The binder covers a mostly helical surface of the bacterial 3-isopropylmalate dehydratase small subunit 2. One part of this surface carries positively charged arginines among polar and nonpolar neighbours, while the other is rich in aromatic and hydrophobic side chains. The structures and outcomes described here all come from computation, and none has been measured in a laboratory.

Target sequence: MPTVHVFARDHINTDEIIPARHLTTDVESELAKYAMEDYDKDFVRRVQPGDIIVAGADFGCGSSREHAVWALRGAGVSAVIAPNFARIYYRNSINNGFLALECEGITELFQDGEEAELDLKGGTIRNPRTGKELSFVPVPQFALDVQKAGGWLEYMKAGEDVEGERLDNASTSAGHGHAGTPLGDDPAKEDGPRPEQASGHQKEEHHA

Starting minibinder, 65 residues: MKLEELLKKVKKEVEKDGKKSPKQIKKFLELFEEMAKYFAENNTEEIEKEDVEFLMKMLEEFLSL

Predicted starting complex, target first:
Amino acid sequence: MPTVHVFARDHINTDEIIPARHLTTDVESELAKYAMEDYDKDFVRRVQPGDIIVAGADFGCGSSREHAVWALRGAGVSAVIAPNFARIYYRNSINNGFLALECEGITELFQDGEEAELDLKGGTIRNPRTGKELSFVPVPQFALDVQKAGGWLEYMKAGEDVEGERLDNASTSAGHGHAGTPLGDDPAKEDGPRPEQASGHQKEEHHA
Amino acid sequence: MKLEELLKKVKKEVEKDGKKSPKQIKKFLELFEEMAKYFAENNTEEIEKEDVEFLMKMLEEFLSL
């Protein structure tokens, strides 16, 4: 169960999330060292991968800064949950596949450092200590896949190259042609569309 | 702009492009709909102009792949 880091102040801005003095790099792992530094300098020492932030309204206000999303993601934060977000922060989160979950009343659900039962696909978050629960818009599997890919463009590219139509490199550990060799892909000598040449493409799939 | 109007417009543009596979088209349209829902107002399903501009930029980036 993730630990909840409660920053229940409204209008936490991008300078507080990632201070401007650290914007000399775009490297996510470097930015992560300073996540929330001007709000809570010890946050990066407490946070564990998969942890969540609960914040007040208008989180991510101020200057447009993708670095804020990168810093939080790099620190291992899996989601920020707030009543609402600054629109610029929300757009940057979507671009990067970082979860920004709108949940009314969330700042009253947890004390700092409590554990949460988070059901992203069911759209619920519960405090197991108190038994209190709130709802948010369920996160569809696509959004989770976008998050895993690191952004929607990465998601679109990965689905095109890694899905079952092609072997990407004999798939890392399996290494067997038939285990994950769904498709042949020999260059077509003839690219004139034929109404039905089923056998023309199976060459690459004979190994399956 | 109404959510449904935006989705119809985007579908038309993606299908008109002619450079994407049916699988790519389906994947993008499903993703786009989910993202656009985050911007739609609950009662009216209206999306503000600035958010429409953001979403249309995503469409442009997709069409450039």
């Amino acid at each position: 169960m993730p630990t909840v880091h409660v920053f229940a102040r409204d209008h936490i801005n991008t300078d507080e999330i990632i201070p401007a003095r650290h914007l000399t790099t775009d490297v996510e792992s470097e930015l992560a060292k300073y996540a929330m530094e001007d709000y809570d300098k010890d946050f990066v020492r407490r946070v564990q991968p998969g942890d969540i932030i609960v914040a007040g309204a208008d989180f991510g206000c101020g200057s447009s800064r993708e670095h804020a999303v990168w810093a939080l993601r790099g620190a291992g934060v899996s989601a920020v949950i707030a009543p609402n977000f600054a629109r610029i922060y929300y757009r940057n989160s979507i671009n990067n596949g970082f979860l920004a979950l709108e949940c009314e009343g969330i700042t009253e659900l947890f004390q700092d450092g409590e554990e949460a039962e988070l059901d992203l696909k069911g759209g619920t978050i519960r405090n197991p200590r108190t038994g209190k629960e709130l709802s948010f818009v369920p996160v569809p599997q696509f959004a989770l896949d976008v998050q895993k890919a690191g952004g929607w463009l990465e998601y679109m590219k990965a689905g095109e190259d890694v899905e079952g139509e092609r072997l990407d490199n004999a798939s890392t550990s399996a290494g067997h042609g038939h285990a994950g060799t769904p498709l042949g892909d020999d260059p077509a000598k003839e690219d004139g569309p034929r109404p039905e040449q089923a056998s023309g493409h199976q060459k690459e799939e004979h190994h399956a | 702009m109404k959510l449904e109007e935006l989705l119809k417009k985007v579908k038309k543009e993606v299908e008109k492009d002619g450079k994407k596979s049916p699988k790519q088209i389906k994947k993008f349209l499903e993703l786009f709909e989910e993202m656009a829902k985050y911007f739609a107002e609950n009662n009216t399903e209206e999306i503000e102009k600035e958010d429409v501009e953001f979403l249309m930029k995503m469409l442009e980036e997709f069409l450039s792949l």

The binder faces the target with its second and third helices. Each variant is built on, and compared with, the template, meaning the best design so far. All substitutions are in the binder.

The variant p.Glu34Ile/p.Met58Trp is predicted to impair binding. In helix 2, Glu34 only grazes target Pro140, whereas isoleucine rests against target Phe142. In helix 3, Trp58 keeps methionine's contact with target Trp152 and also reaches Ile94. The binder shifts, and the added contacts do not explain the setback.

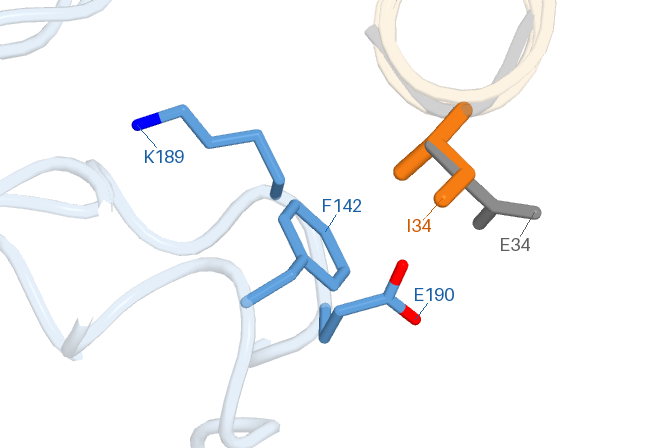
Close-up of p.Glu34Ile near target Phe142, with the old side chain gray, the new one orange and target residues blue. Throughout, dashed lines are the polar contacts of just the one model drawn; the text counts only contacts that most of the models share.

With p.Leu31Phe/p.Phe62Glu, binding is predicted to be severely impaired. In the template, Leu31 of helix 2 and Phe62 of helix 3 both lean on target Trp152, and Phe62 also meets target Met156. The variant cannot be placed reliably. A charge in this hydrophobic cluster, crowding at position 31, or both may be responsible.

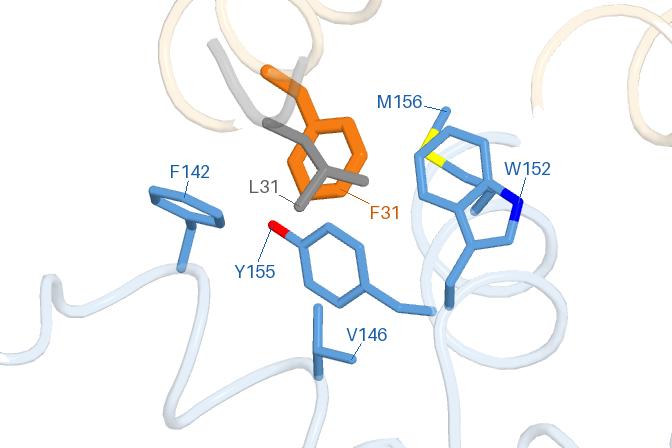
The substitution p.Leu31Phe among target Phe142, Val146, Trp152, Tyr155 and Met156.

The pair p.Leu31His/p.Glu61Asp is expected to impair binding. His31 reaches target Phe142 and Met156 as well as Trp152, and position 61 of helix 3 still touches Trp152. However, the binder moves and its Phe62 loses target Met156. Polar histidine may suit these nonpolar surroundings less well than leucine does.

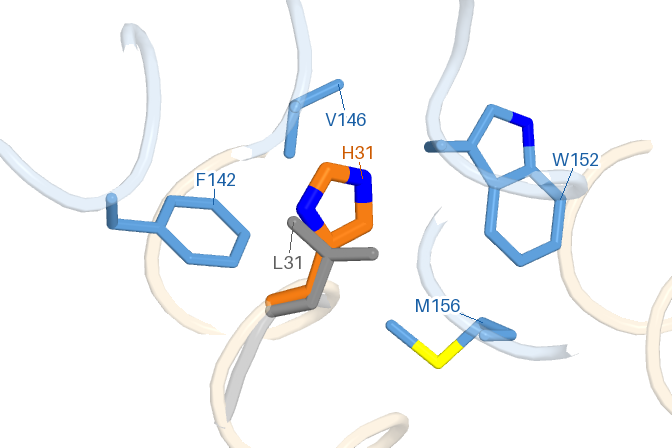
A view of p.Leu31His with target Phe142, Val146, Trp152 and Met156.

Predicted binding is about unchanged by p.Gln24Lys/p.Phe54Asp. In helix 2, Lys24 turns a faint contact with target Glu160 into a salt bridge. In helix 3, Asp54 gives up phenylalanine's packing against target Arg91 and Asn95. The gain and loss may cancel, and the template stays.

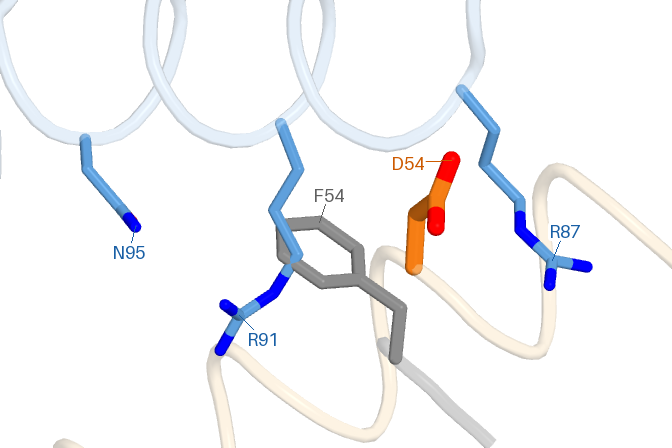
The site of p.Phe54Asp beside target Arg87, Arg91 and Asn95.

Combining p.Glu30Ile/p.Glu61Phe is predicted to impair binding. Position 30, in helix 2, has no lasting target contact in either form, and position 61 touches target Trp152 in both. The binder settles differently, but the contacts offer no clear cause.

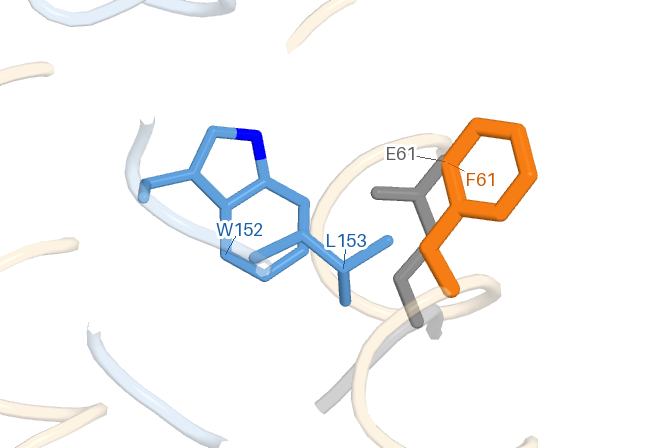
Close-up of p.Glu61Phe with target Trp152 and Leu153.

The variant p.Glu30Asn/p.Phe39Trp is predicted to improve binding. Position 30 still has no steady partner. In helix 2, Phe39 lies against target Arg87, Tyr90, Arg91 and Ile94, while tryptophan lies against Arg91, Ile94 and Asn95. As the binder shifts, its Leu31 gains target Tyr155, its Met35 gains Phe142, and its Tyr38 trades Tyr90 for Pro140. The larger ring may seat the helix better, though neither substitution is tested alone. Both enter the template.

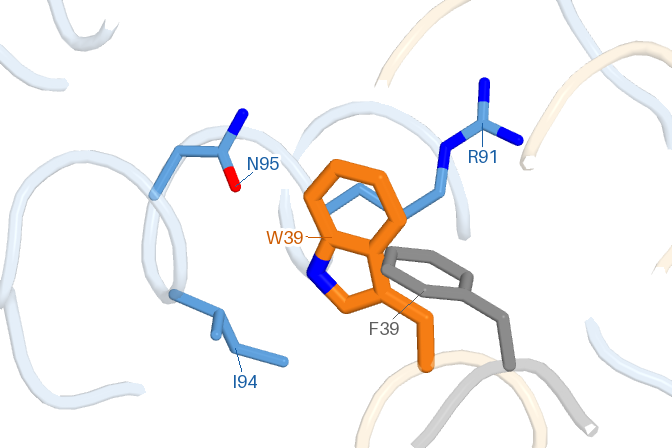
The substitution p.Phe39Trp beside target Arg91, Ile94 and Asn95.

Little change in binding is predicted for p.Glu41Lys/p.Lys57Ser. Reversing the charge at loop position 41 exchanges a salt bridge to target Arg194 for one to Glu102, perhaps an even trade. Position 57, in helix 3, has no stable partner before or after. Neither substitution is kept.

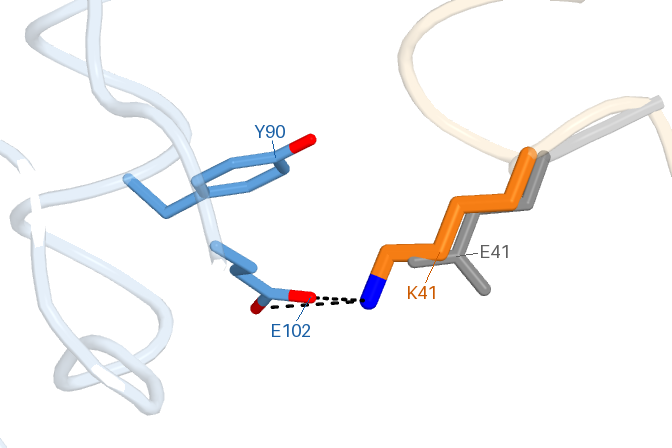
A view of p.Glu41Lys with target Tyr90 and Glu102.

Together, p.Glu34Phe/p.Glu48Tyr are predicted to impair binding greatly. Position 34 touches target Phe142 either way, but tyrosine at loop position 48 replaces a salt bridge to target Arg87 with simple packing. Binder Leu31 also loses target Tyr155 and Met156, and binder Met35 loses Phe142. Both the missing charge pair and the displaced helix could contribute.

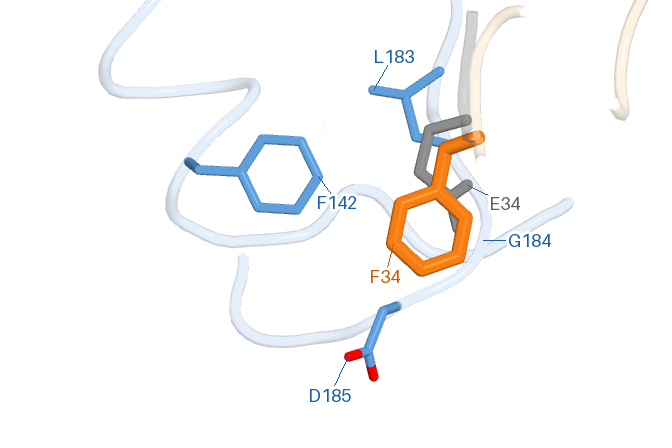
The site of p.Glu34Phe near target Phe142, Leu183, Gly184 and Asp185.

Binding is predicted to improve with p.Glu34Ala/p.Tyr38Asp. Both helix 2 positions stay against target Phe142, although Asp38 lacks tyrosine's reach to target Ile94 and Pro140. Binder Leu31 exchanges target Met156 for Val146, binder Phe54 gains Asn92, and binder Trp39 loses Asn95. Smaller side chains may let the helix settle more comfortably. This variant becomes the template.

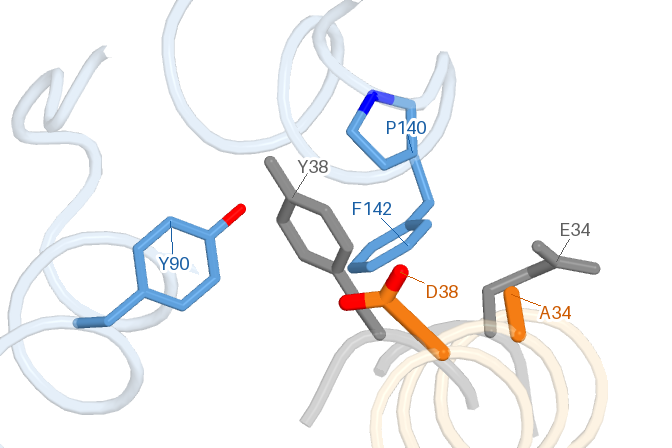
Close-up of p.Glu34Ala/p.Tyr38Asp with target Tyr90, Pro140 and Phe142.

The pair p.Lys23Thr/p.Lys27Ile is expected to impair binding sharply. In helix 2, Lys23 merely brushes target Glu165, but Lys27 hydrogen bonds to the backbone of target Tyr155 and lies along Tyr155 and Met156. No dependable arrangement emerges for the variant. An isoleucine side chain cannot make that bond, so position 27 is the likelier cause.

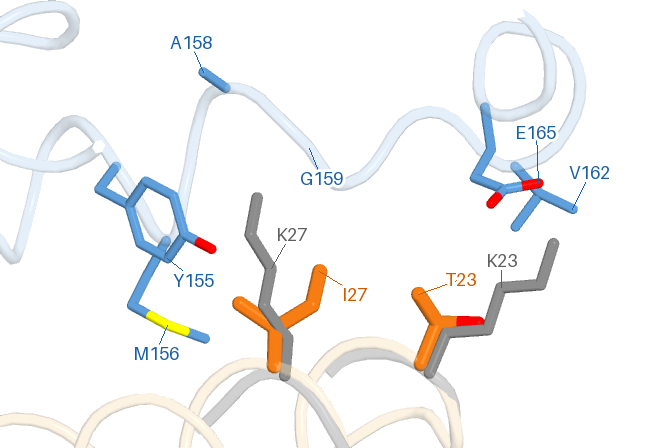
The pair p.Lys23Thr/p.Lys27Ile overlaid on the template's pose, near target Tyr155, Met156 and Glu165.

For p.Phe28Met/p.Phe62Asp, the prediction is greatly impaired binding. Phe28 of helix 2 and Phe62 both press against target Trp152 and Met156 in the template, and without them the binder's placement is uncertain. This echoes the earlier glutamate at position 62 and suggests that acids suit it poorly, although each came with another substitution.

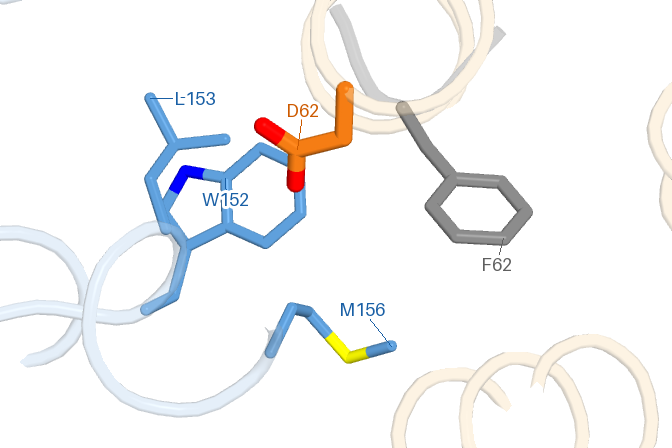
The substitution p.Phe62Asp overlaid on the template's pose, with target Trp152, Leu153 and Met156.

Introducing p.Trp39Leu/p.Asp51Ile is predicted to impair binding severely. Leu39 loses tryptophan's contact with target Arg91 and only skims Ile94. In helix 3, Asp51 forms salt bridges with target Arg87 and Arg91, whereas isoleucine finds no lasting partner. Binder Glu50 pairs with Arg87 in the shifted complex, which apparently does not compensate.

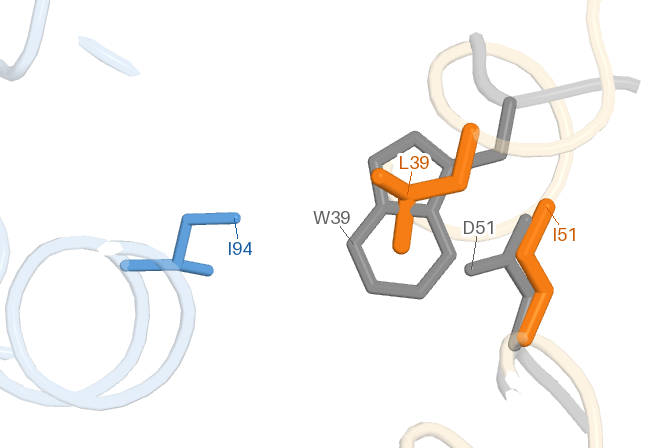
A view of p.Trp39Leu/p.Asp51Ile with target Ile94.

The variant p.Gln24Leu/p.Phe54Met is expected to improve binding. Position 24 trades a hydrogen bond to target Glu160 for hydrophobic contact with Met156. Met54 keeps target Arg91 and Asn92 while exchanging Asn95 for Ile88. Leucine may extend the nonpolar cluster, and flexible methionine may fit the target helix better than a rigid ring. Both are carried into the template, their separate contributions unknown.

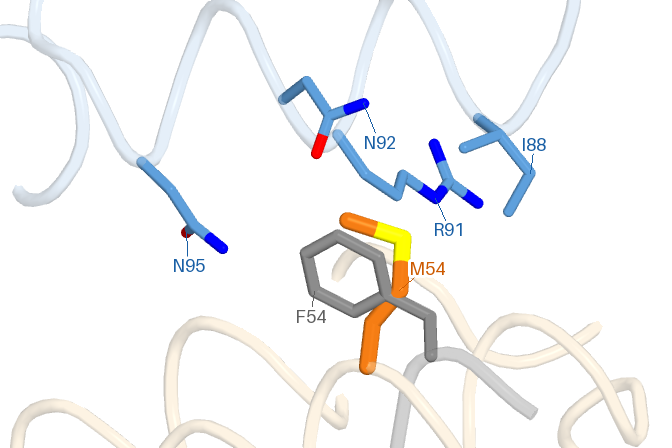
The site of p.Phe54Met among target Ile88, Arg91, Asn92 and Asn95.

A large impairment of binding is predicted for p.Lys20Arg/p.Met35Gly. Loop position 20 has no steady partner in either form. In helix 2, glycine removes the contacts of Met35 with target Asn95 and Phe142, and binder Asp38 loses Phe142 too. Glycine probably leaves a gap and may also loosen the helix.

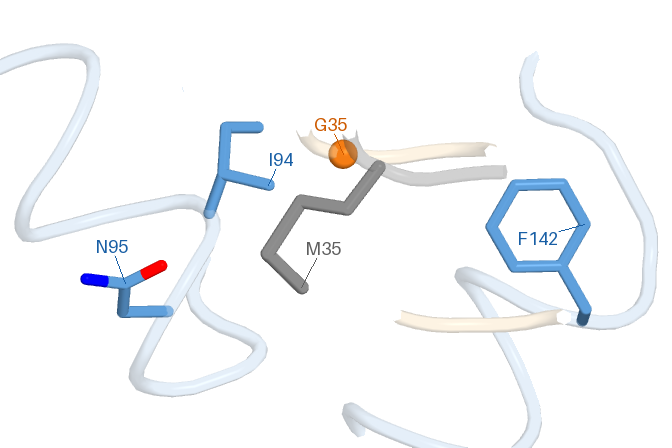
Close-up of p.Met35Gly with target Ile94, Asn95 and Phe142.

With p.Asp51Asn/p.Glu61Asp, binding is predicted to be strongly impaired. Asparagine is about the size of aspartate but neutral, and the salt bridges to target Arg87 and Arg91 disappear. Position 61 still meets target Trp152. The lost charge is the likelier cause, but Asp61 also appeared in an earlier impaired variant and may contribute.

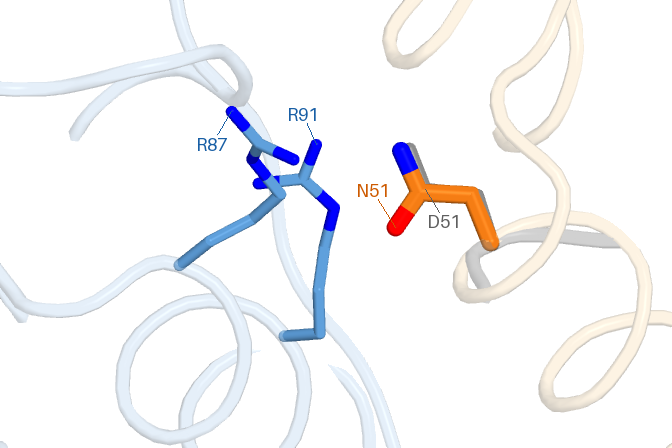
The substitution p.Asp51Asn beside target Arg87 and Arg91.

The pair p.Lys16Ala/p.Glu48Ala leaves predicted binding much the same. Position 16, in helix 1, makes no persistent target contact. In this template Glu48 rests against target Arg87 without a salt bridge, which may explain why shortening it to alanine costs little. The template is retained.

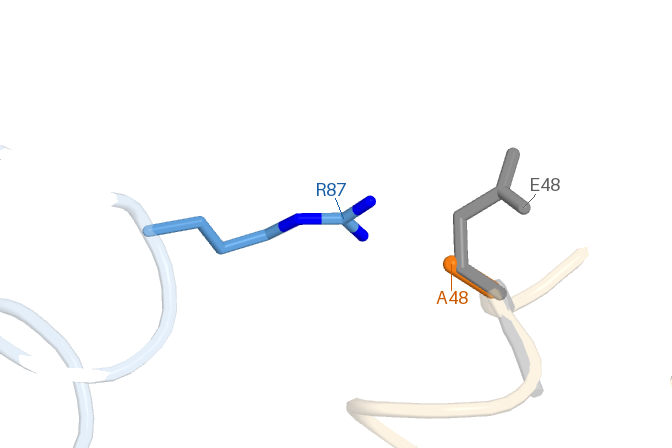
A view of p.Glu48Ala with target Arg87.

No appreciable change in binding is predicted for p.Lys20Gln/p.Glu48Ala. Neither lysine nor glutamine at position 20 engages the target steadily, and Ala48 again just grazes target Arg87. Both loop side chains seem to contribute little here, and the variant is not adopted.

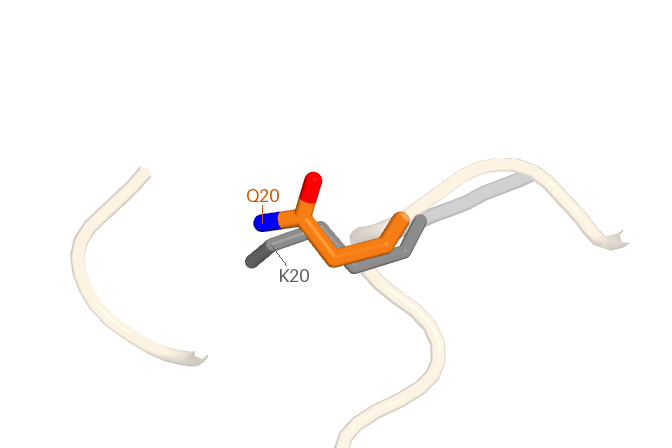
The site of p.Lys20Gln, with no target residue close enough to draw.

Combining p.Lys27Phe/p.Met35Lys is predicted to impair binding greatly. The variant has no reliable placement, so only the old contacts offer clues. Phenylalanine cannot reproduce the hydrogen bond from Lys27 to the backbone of target Tyr155, and Lys35 brings a charge to where methionine met target Asn95 and Phe142. Either could be disruptive.

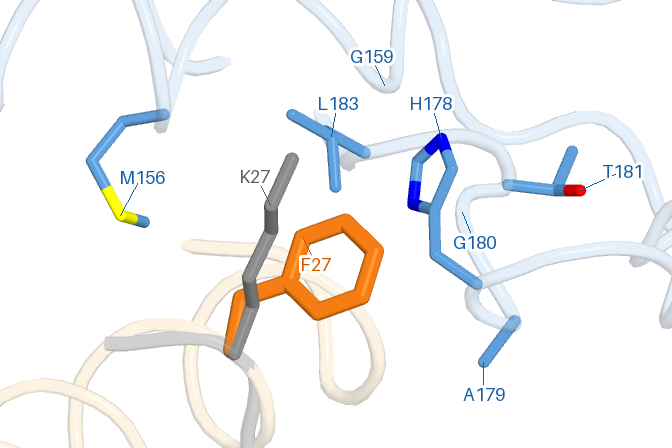
The substitution p.Lys27Phe overlaid on the template's pose, near target Met156 and Gly159.

The best design overall carries p.Gln24Leu/p.Glu30Asn/p.Glu34Ala/p.Tyr38Asp/p.Phe39Trp/p.Phe54Met. It is predicted to bind far better than the starting design, and its interface is modelled with confidence.

Final sequence: MKLEELLKKVKKEVEKDGKKSPKLIKKFLNLFEAMAKDWAENNTEEIEKEDVEMLMKMLEEFLSL

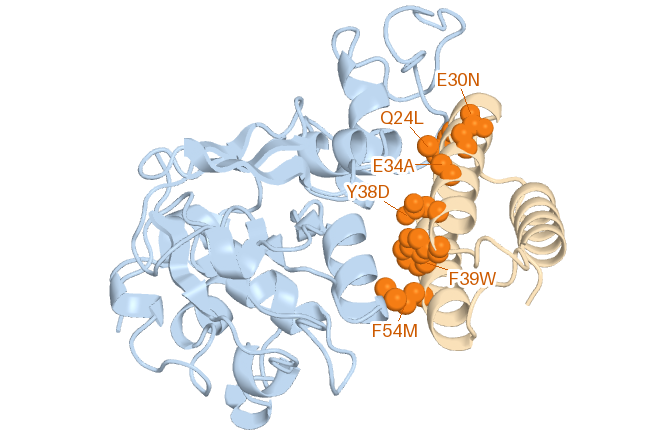
The whole final complex, with the target pale blue, the binder pale orange and side chains that differ from the start as orange spheres.

The predictions favor a binder that serves both parts of this surface, although paired substitutions make each positional lesson an inference. Around target Trp152, Tyr155 and Met156, they favor hydrophobic side chains, supplied by binder Leu24, Phe28, Leu31, Met58 and Phe62, with Lys27 donating a hydrogen bond to the target backbone. At target Arg87 and Arg91, they favor a negative charge at binder position 51, accompanied by Trp39 and Met54. Over target Phe142, they favor binder Met35 with the short Ala34 and Asp38 on either side. Binder positions 16, 41 and 57 appear tolerant, as do glutamine at 20 and alanine at 48.

The changes to avoid are acids at binder position 62, neutral residues at 51, nonpolar replacements for Lys27, glycine or lysine at 35, and rings in place of Leu31. Extra bulk at 34, 58 or 61 also accompanies poorer predicted binding, so matching the local chemistry seems to matter more than touching more of the target.